Engineer: The target is a hemerythrin domain-containing protein from Ferrovibrio sp.

Target sequence: MSATERYRLHHIELDALFDRVHHSLHNTAGESWARDLTRLLAEFTSRLSTHLSVEDHTLYPTLLAAGDRNLATMATRYQNEMGDLYKSYMEFWQRWRTSGALHREIDRFLPEARQIFARLRARIEREDRELYPLADQVLG

Starting nanobody, numbered sequentially along its chain: QVQLVESGGGLVRTGGSLRLSCAASGSTSSSLRFKWYRQAPGLQREWIATIYSGGPIKYASSVEGRFTGSRENEETVYLYLNNLEPEDTAVYYCEVQVIEDFGSYWGQGTQVTVSS

The predicted pose of the binder on its target:
Amino acid sequence: MSATERYRLHHIELDALFDRVHHSLHNTAGESWARDLTRLLAEFTSRLSTHLSVEDHTLYPTLLAAGDRNLATMATRYQNEMGDLYKSYMEFWQRWRTSGALHREIDRFLPEARQIFARLRARIEREDRELYPLADQVLG
Amino acid sequence: QVQLVESGGGLVRTGGSLRLSCAASGSTSSSLRFKWYRQAPGLQREWIATIYSGGPIKYASSVEGRFTGSRENEETVYLYLNNLEPEDTAVYYCEVQVIEDFGSYWGQGTQVTVSS
Repeated sequence: MSATERYRLHHIELDALFDRVHHSLHNTAGESWARDLTRLLAEFTSRLSTHLSVEDHTLYPTLLAAGDRNLATMATRYQNEMGDLYKSYMEFWQRWRTSGALHREIDRFLPEARQIFARLRARIEREDRELYPLADQVLG
Repeated sequence: QVQLVESGGGLVRTGGSLRLSCAASGSTSSSLRFKWYRQAPGLQREWIATIYSGGPIKYASSVEGRFTGSRENEETVYLYLNNLEPEDTAVYYCEVQVIEDFGSYWGQGTQVTVSS
């Protein structure tokens, strides 16, 4: 079992939620859209927060202690970048966590949602493509 | 701005095989996610496969084992359709999702017809 397999499994679960959010943002018709999306965003927020907590408390300390300079440099950069992005996401979540807010301000909500979810997806995919392979190579 | 070209459809007999391709152009992203769908006449569009930018591929249970996806490079993917049955007759569509704008781009589709 590779050093990053647990976290890659978390990314697969998050990706299913990313797909559901993506669908909802491009299909805004329906009486229950805002309520359904609000519940989906709450689920995403919980899963993201849990994933990031596990990375911060388990994965990143392990990567920093591994004794490989390239891995430590990349891990530090990735952890800092994700911390800043998570703060931005939580501000987004606080603004939009009720169905009434989504419904009333859909023209403001959609571009903000597309931007923050694009940033999150890109960052998680960079972990899968860059950080995790290096971690597996170093830690085995 | 992003343009998709599907190709490889055609007429094939039951039990035959086809290779579909999907090529994206006009994207500045190196991280493209491709999804394959199909739509038979009178039915709703059905998701059949997702080809992730890192290489993993997920399939719908209805086609798993018979269809195989692959990625040639960041902008081009294939879908190999094996052991085709008349029920596989549909227009096959490719969607690309571009990370930079959380957007969705579609091709015009390619017709697959399976004769008995």

Analyst: All structures and effects on binding here are computed, so they are plausible estimates rather than measurements.

Engineer: How would S30V/R33S, in the binder's CDR1, change the interaction with the target?

Analyst: It likely wouldn't change it, so the starting design remains the incumbent. Position 30 has no stable contact either way. Binder R33 forms salt bridges with target D15, D19 and E125, but also lies against the positive R121. Serine gives up the bridges and only grazes R121, so relief from repulsion may offset the loss.

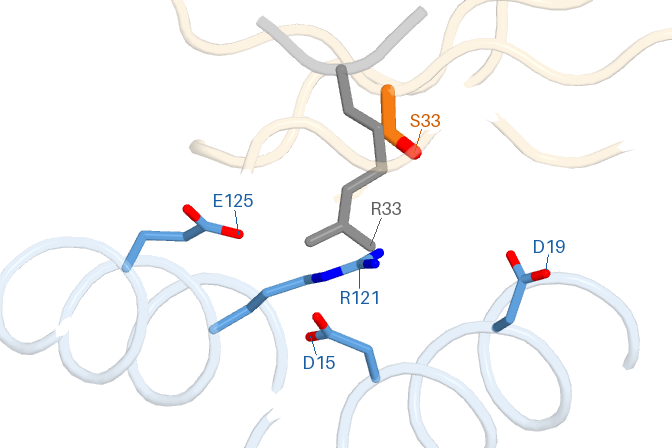
R33S near target D15, D19, R121 and E125, with the old side chain gray, the new one orange and target residues blue. The close-ups each come from a single predicted structure, whose polar contacts are dashed; the discussion ignores those that don't recur across predictions.

Engineer: Is F102Y, in CDR3, likely to strengthen binding?

Analyst: No, it is predicted to weaken it. Binder F102 nestles among target F18, V21, H22, L25, R114, F117, A118 and R121, while its backbone hydrogen-bonds to H22 and H26. With tyrosine, the binder has no reliable placement. The added hydroxyl may be hard to accommodate in this largely nonpolar pocket.

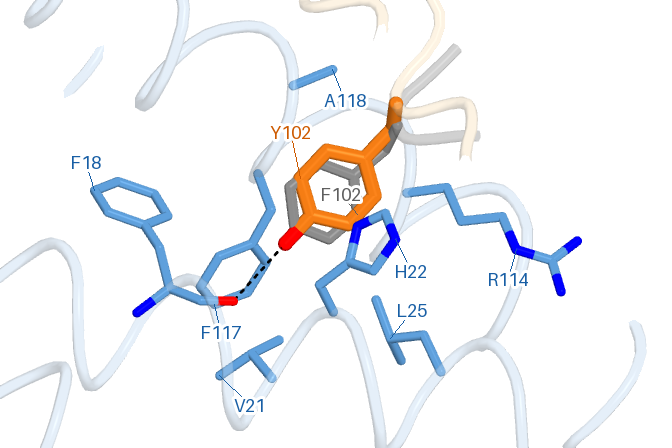
F102Y among target F18, V21, H22, L25, R114, F117 and A118.

Engineer: Is binding lower or higher after S53D, in CDR2?

Analyst: Lower, by the prediction. Binder S53 hydrogen-bonds to target E125. Aspartate normally cannot donate that bond and would set one negative charge beside another. That is a plausible cause, though the new design's pose is too uncertain to confirm it.

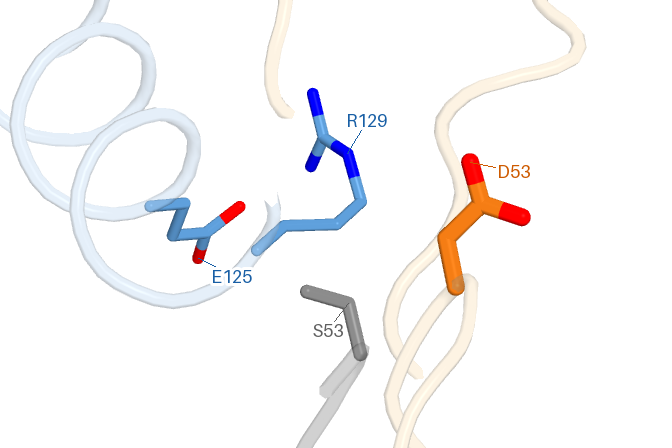
S53D with target E125 and R129.

Engineer: How would Y52V/D101R, spanning CDR2 and CDR3, change the interaction?

Analyst: It would be expected to weaken it. In the incumbent, Y52 hydrogen-bonds to target D15, and the backbone of D101 to target R114. Valine has no hydroxyl, and arginine could repel R114. No dependable complex emerges, and the two effects cannot be separated.

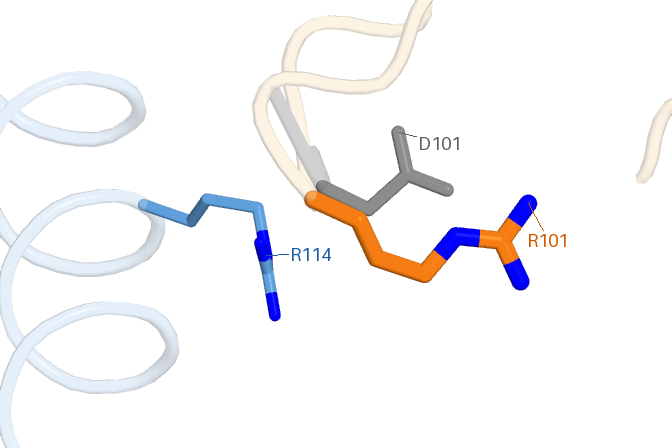
D101R beside target R114.

Engineer: Is F102R likely to strengthen binding?

Analyst: No, the prediction is weaker binding. The binder loses the ring that fits between target F18, V21, L25 and F117, and its position becomes uncertain. Arginine's charge is probably costly to bury there, especially with target R114 and R121 nearby.

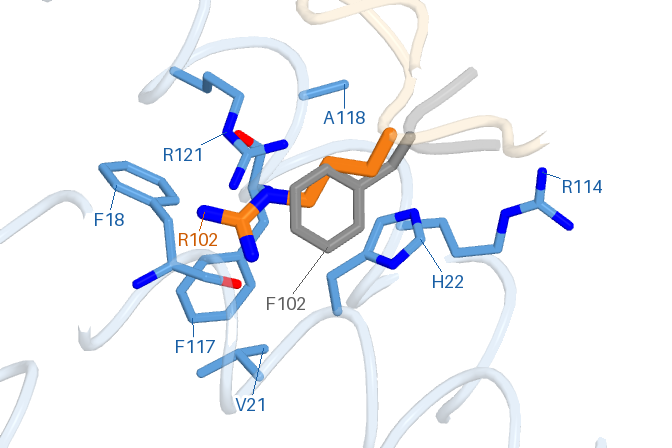
F102R laid onto the incumbent's pose, with target F18, V21, H22, R114, F117, A118 and R121.

Engineer: Is binding lower or higher after I99A/F102V, both in CDR3?

Analyst: It is modelled as lower. Binder I99 rests against target A122 and E125, while F102 fills its pocket. Shrinking both side chains presumably sacrifices nonpolar packing, but there is no trustworthy pose to inspect, and neither mutation can be blamed alone.

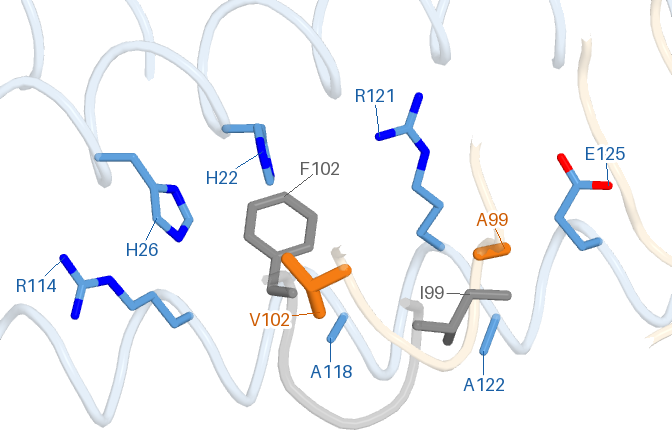
I99A/F102V with target H22, H26, R114, A118, R121, A122 and E125.

Engineer: How would D101E change the interaction?

Analyst: It is predicted to make little difference, and the incumbent stays. Glutamate only brushes target A118, and the backbone hydrogen bond to target R114 disappears. Binder F102 and G103 also lose backbone bonds to target H26 and H22, respectively. These losses don't explain a neutral result, though keeping the negative charge near R114 may help.

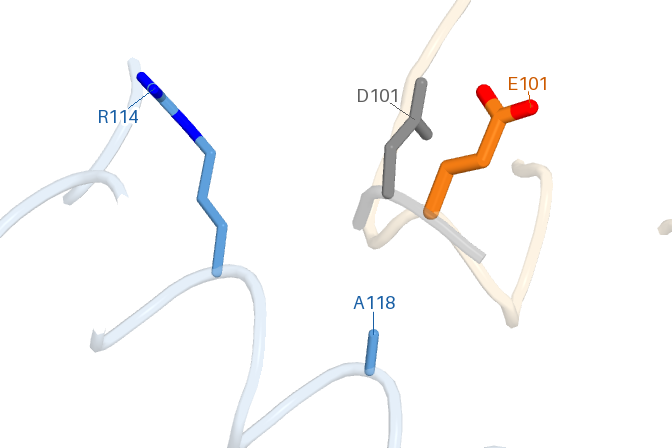
D101E with target R114 and A118.

Engineer: Is D101Y likely to strengthen binding?

Analyst: No, it probably weakens it, according to the prediction. The binder can no longer be placed with confidence, so the fate of its backbone bond to target R114 is unknown. Since glutamate is tolerated, the trouble may be the lost charge, the bulky ring or both.

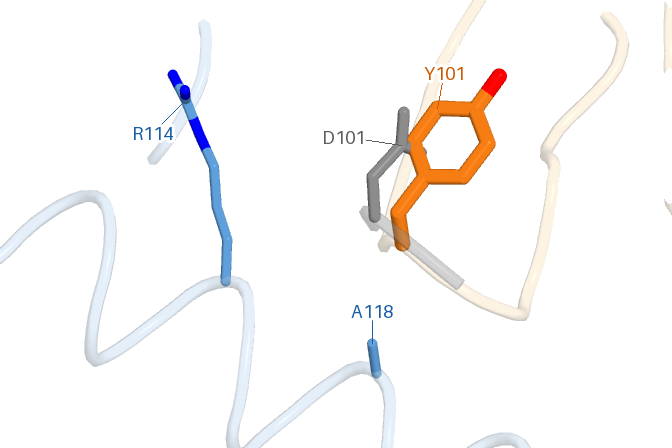
D101Y with target R114 and A118.

Engineer: Is binding lower or higher after R33D?

Analyst: Predicted binding is lower. Aspartate would face target D15, D19 and E125, the acids that the binder's arginine pairs with, and no convincing pose results. Serine is tolerated here alongside S30V, which suggests that adding repulsion costs this incumbent more than removing the salt bridges does.

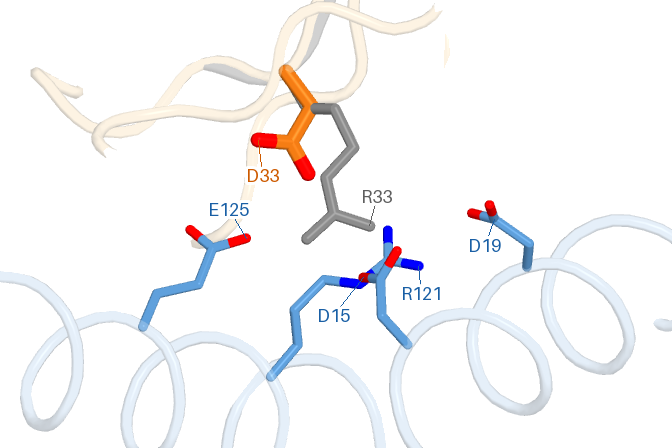
R33D laid onto the incumbent's pose, with target D15, D19, R121 and E125.

Engineer: How would S31I/G54S, in CDR1 and CDR2, change the interaction?

Analyst: It would strengthen it, by the prediction, and this design becomes the incumbent. Binder S31 hydrogen-bonds to target R129 and G54 skims the same residue, yet neither replacement keeps a consistent contact. Elsewhere, binder L32 gains packing against target R121, and binder R33 loses its salt bridge to target E125. The loops may settle differently, but the contacts don't clearly explain the gain or show which mutation supplies it.

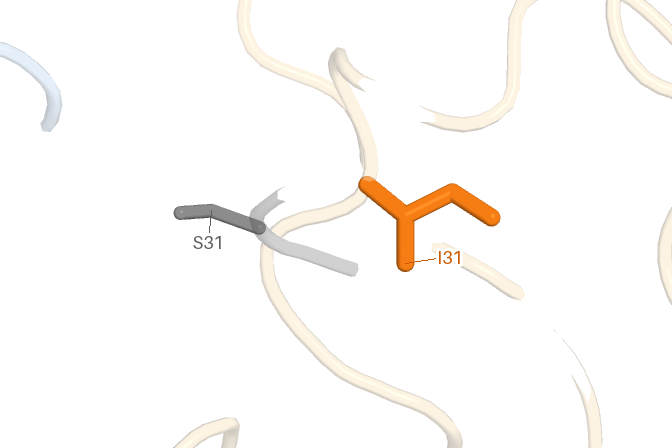
S31I, with the old binder laid onto the new pose and no target residue close enough to draw.

Engineer: Is L32M, in CDR1, likely to strengthen binding?

Analyst: Yes, that is the prediction, and it is carried forward with S31I/G54S. The binder's leucine lies against target R121 and E125. Methionine keeps both contacts and also reaches A122, so its longer, more flexible side chain may follow the helix surface more closely.

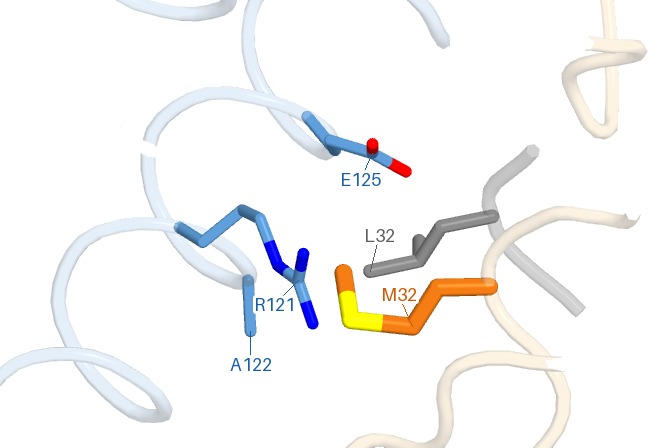
L32M with target R121, A122 and E125.

Engineer: Is binding lower or higher after D101L?

Analyst: Much lower, as modelled. Binder D101 bonds to target R114 through its backbone, which leucine could in principle do too, yet this design finds no reliable pose. Together with the glutamate and tyrosine results, that suggests a polar, preferably acidic side chain helps, either by complementing R114 or by supporting the loop's shape.

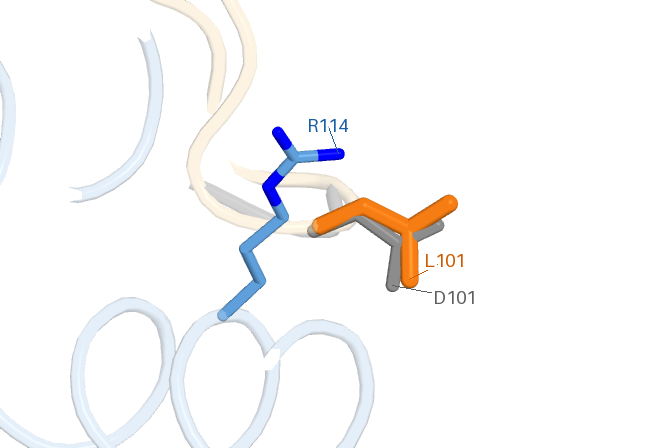
D101L beside target R114.

Engineer: How would Y52S change the interaction?

Analyst: It would be expected to strengthen it greatly, and the mutation joins the incumbent. Binder Y52 presses against target D15 and hydrogen-bonds to it, whereas serine hardly reaches it. Meanwhile, binder I99 gains packing against target A118, R121 and E125. There are losses too: binder M32 leaves target E125, binder R33 gives up its salt bridge to target D19, and binder Q97 its hydrogen bond to target R121. Removing the ring may let the binder reseat with CDR3 fitting more closely. Y52V also removes the ring, but its pairing with D101R prevents a fair comparison.

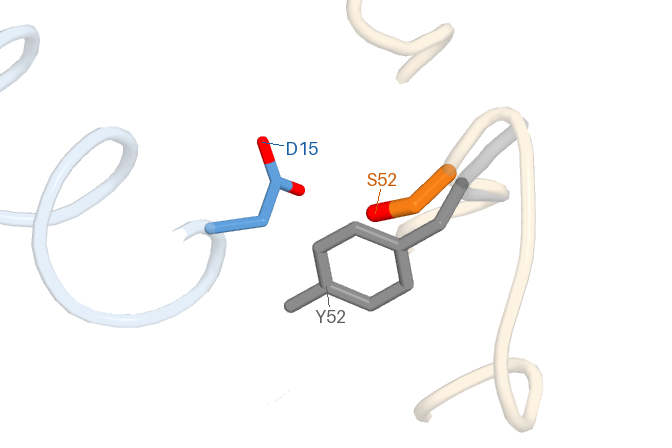
Y52S near target D15, with the old binder laid onto the new pose.

Engineer: Is D101Y/F102A likely to strengthen binding?

Analyst: No, it is predicted to weaken it severely. Binder D101 now touches target R114 and A118 only lightly, while F102 still occupies the pocket. Alanine would leave that space mostly empty, and D101Y alone is unfavorable in the starting design. Both may contribute, though the new contacts cannot be determined.

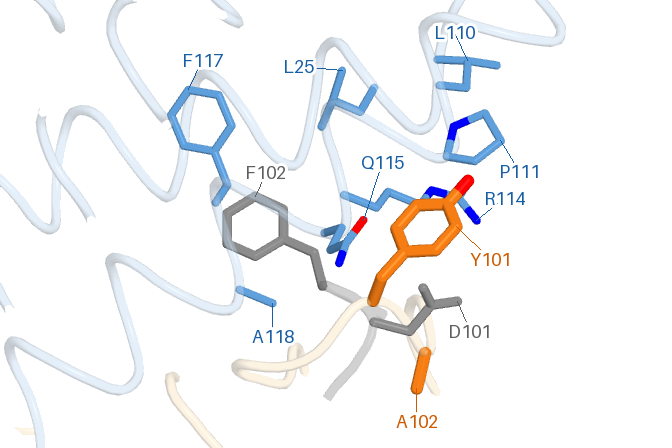
D101Y/F102A laid onto the incumbent's pose, with target L25, L110, P111, R114, Q115, F117 and A118.

Engineer: Is binding lower or higher after R33I?

Analyst: Far lower, by the prediction. In this incumbent, R33 forms a salt bridge with target D15, hydrogen-bonds to that residue's backbone and leans on D19. Isoleucine simply rests against target R121. Binder I31 and S53 gain contacts with target E125, but M32 and I99 lose some packing. Serine's tolerance in the starting design suggests that context matters: with binder Y52 gone, the arginine may be the main hold on D15.

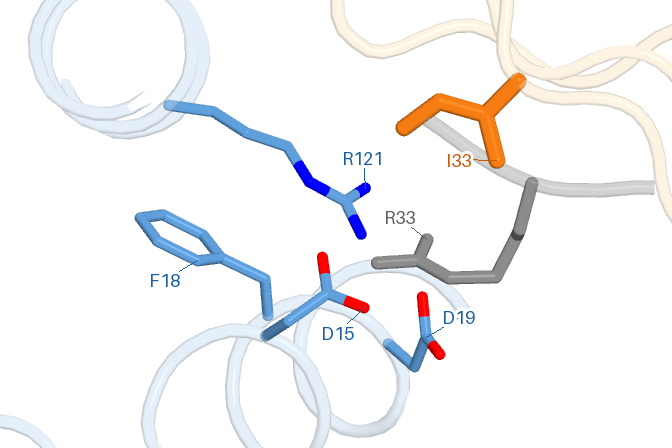
R33I with target D15, F18, D19 and R121.

Engineer: How would Q97T/F102M, both in CDR3, change the interaction?

Analyst: It would weaken it sharply, as modelled. Binder Q97 and F102 both lie against target H22. Threonine is shorter than glutamine, and methionine, though hydrophobic, lacks a flat ring. Either could spoil the fit, and the pose is too uncertain to say more.

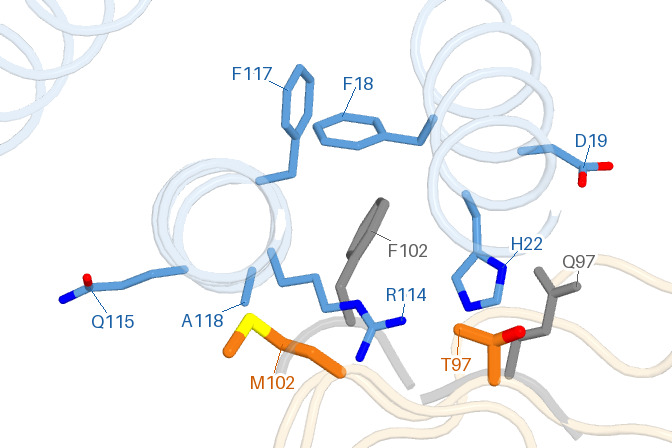
Q97T/F102M laid onto the incumbent's pose, with target F18, D19, H22, R114, Q115, F117 and A118.

Engineer: Is R33M/D101N likely to strengthen binding?

Analyst: No, predicted binding is far weaker. Like isoleucine, methionine at binder position 33 trades the contacts with target D15 and D19 for packing against R121. Binder N101 makes a backbone hydrogen bond to target R114, but framework residue E74 loses its salt bridge to target R129, and binder I99 loses target A118 and R121. The resemblance to R33I points to the missing arginine, although D101N may contribute.

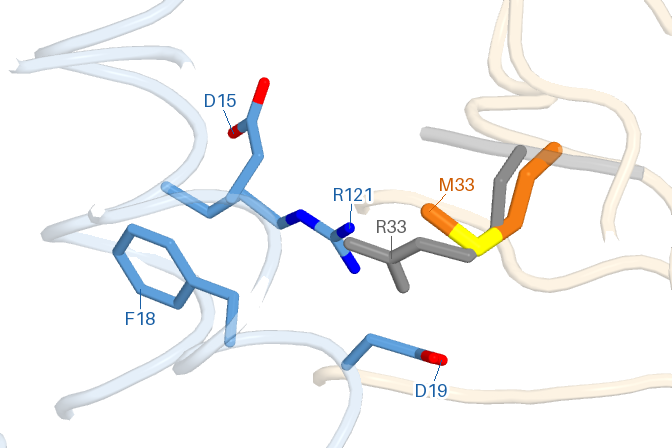
R33M with target D15, F18, D19 and R121.

Engineer: Which design is best overall?

Analyst: The one carrying S31I/L32M/Y52S/G54S. It is predicted to bind far better than the start, and its interface is modelled with confidence.

Its sequence is: QVQLVESGGGLVRTGGSLRLSCAASGSTSSIMRFKWYRQAPGLQREWIATISSSGPIKYASSVEGRFTGSRENEETVYLYLNNLEPEDTAVYYCEVQVIEDFGSYWGQGTQVTVSS

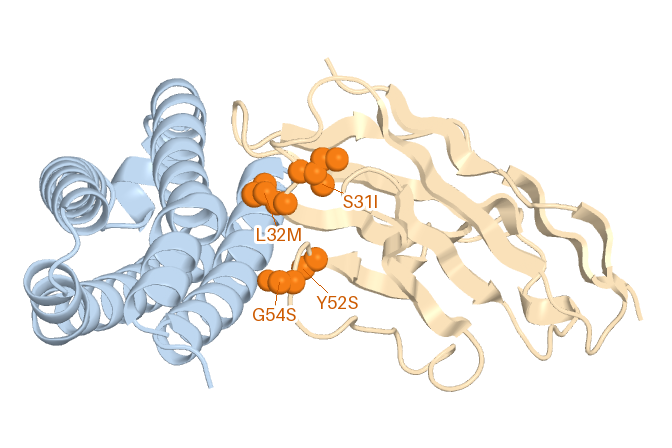
The whole final complex, with the target pale blue, the binder pale orange and side chains that differ from the start as orange spheres.

Engineer: What does this target want from a binder?

Analyst: The predictions favor phenylalanine at binder position 102, seated among the target's helical residues F18, V21, H22, L25, R114, F117 and A118. Around it, the CDR3 backbone hydrogen-bonds to target H22 and H26, and binder Q97 lies against H22. Nonpolar side chains, the binder's M32 and I99, cover the neighboring target surface around R121.

They also favor matched charges, with binder R33 pairing with target D15, binder K35 with target D19, and binder E74 with target R129, though no mutation probes the last two. A small serine is preferred to tyrosine at binder position 52, and S31I/G54S helps as a pair. Both changes give up a hydrogen bond, so such a bond alone is no reason to keep a residue.

The predictions argue against replacing the binder's F102, putting aspartate at 33 or 53 opposite the target's acids, or exchanging R33 for a hydrophobic residue in the final design. At binder position 101, they favor keeping an acid and avoiding leucine or tyrosine.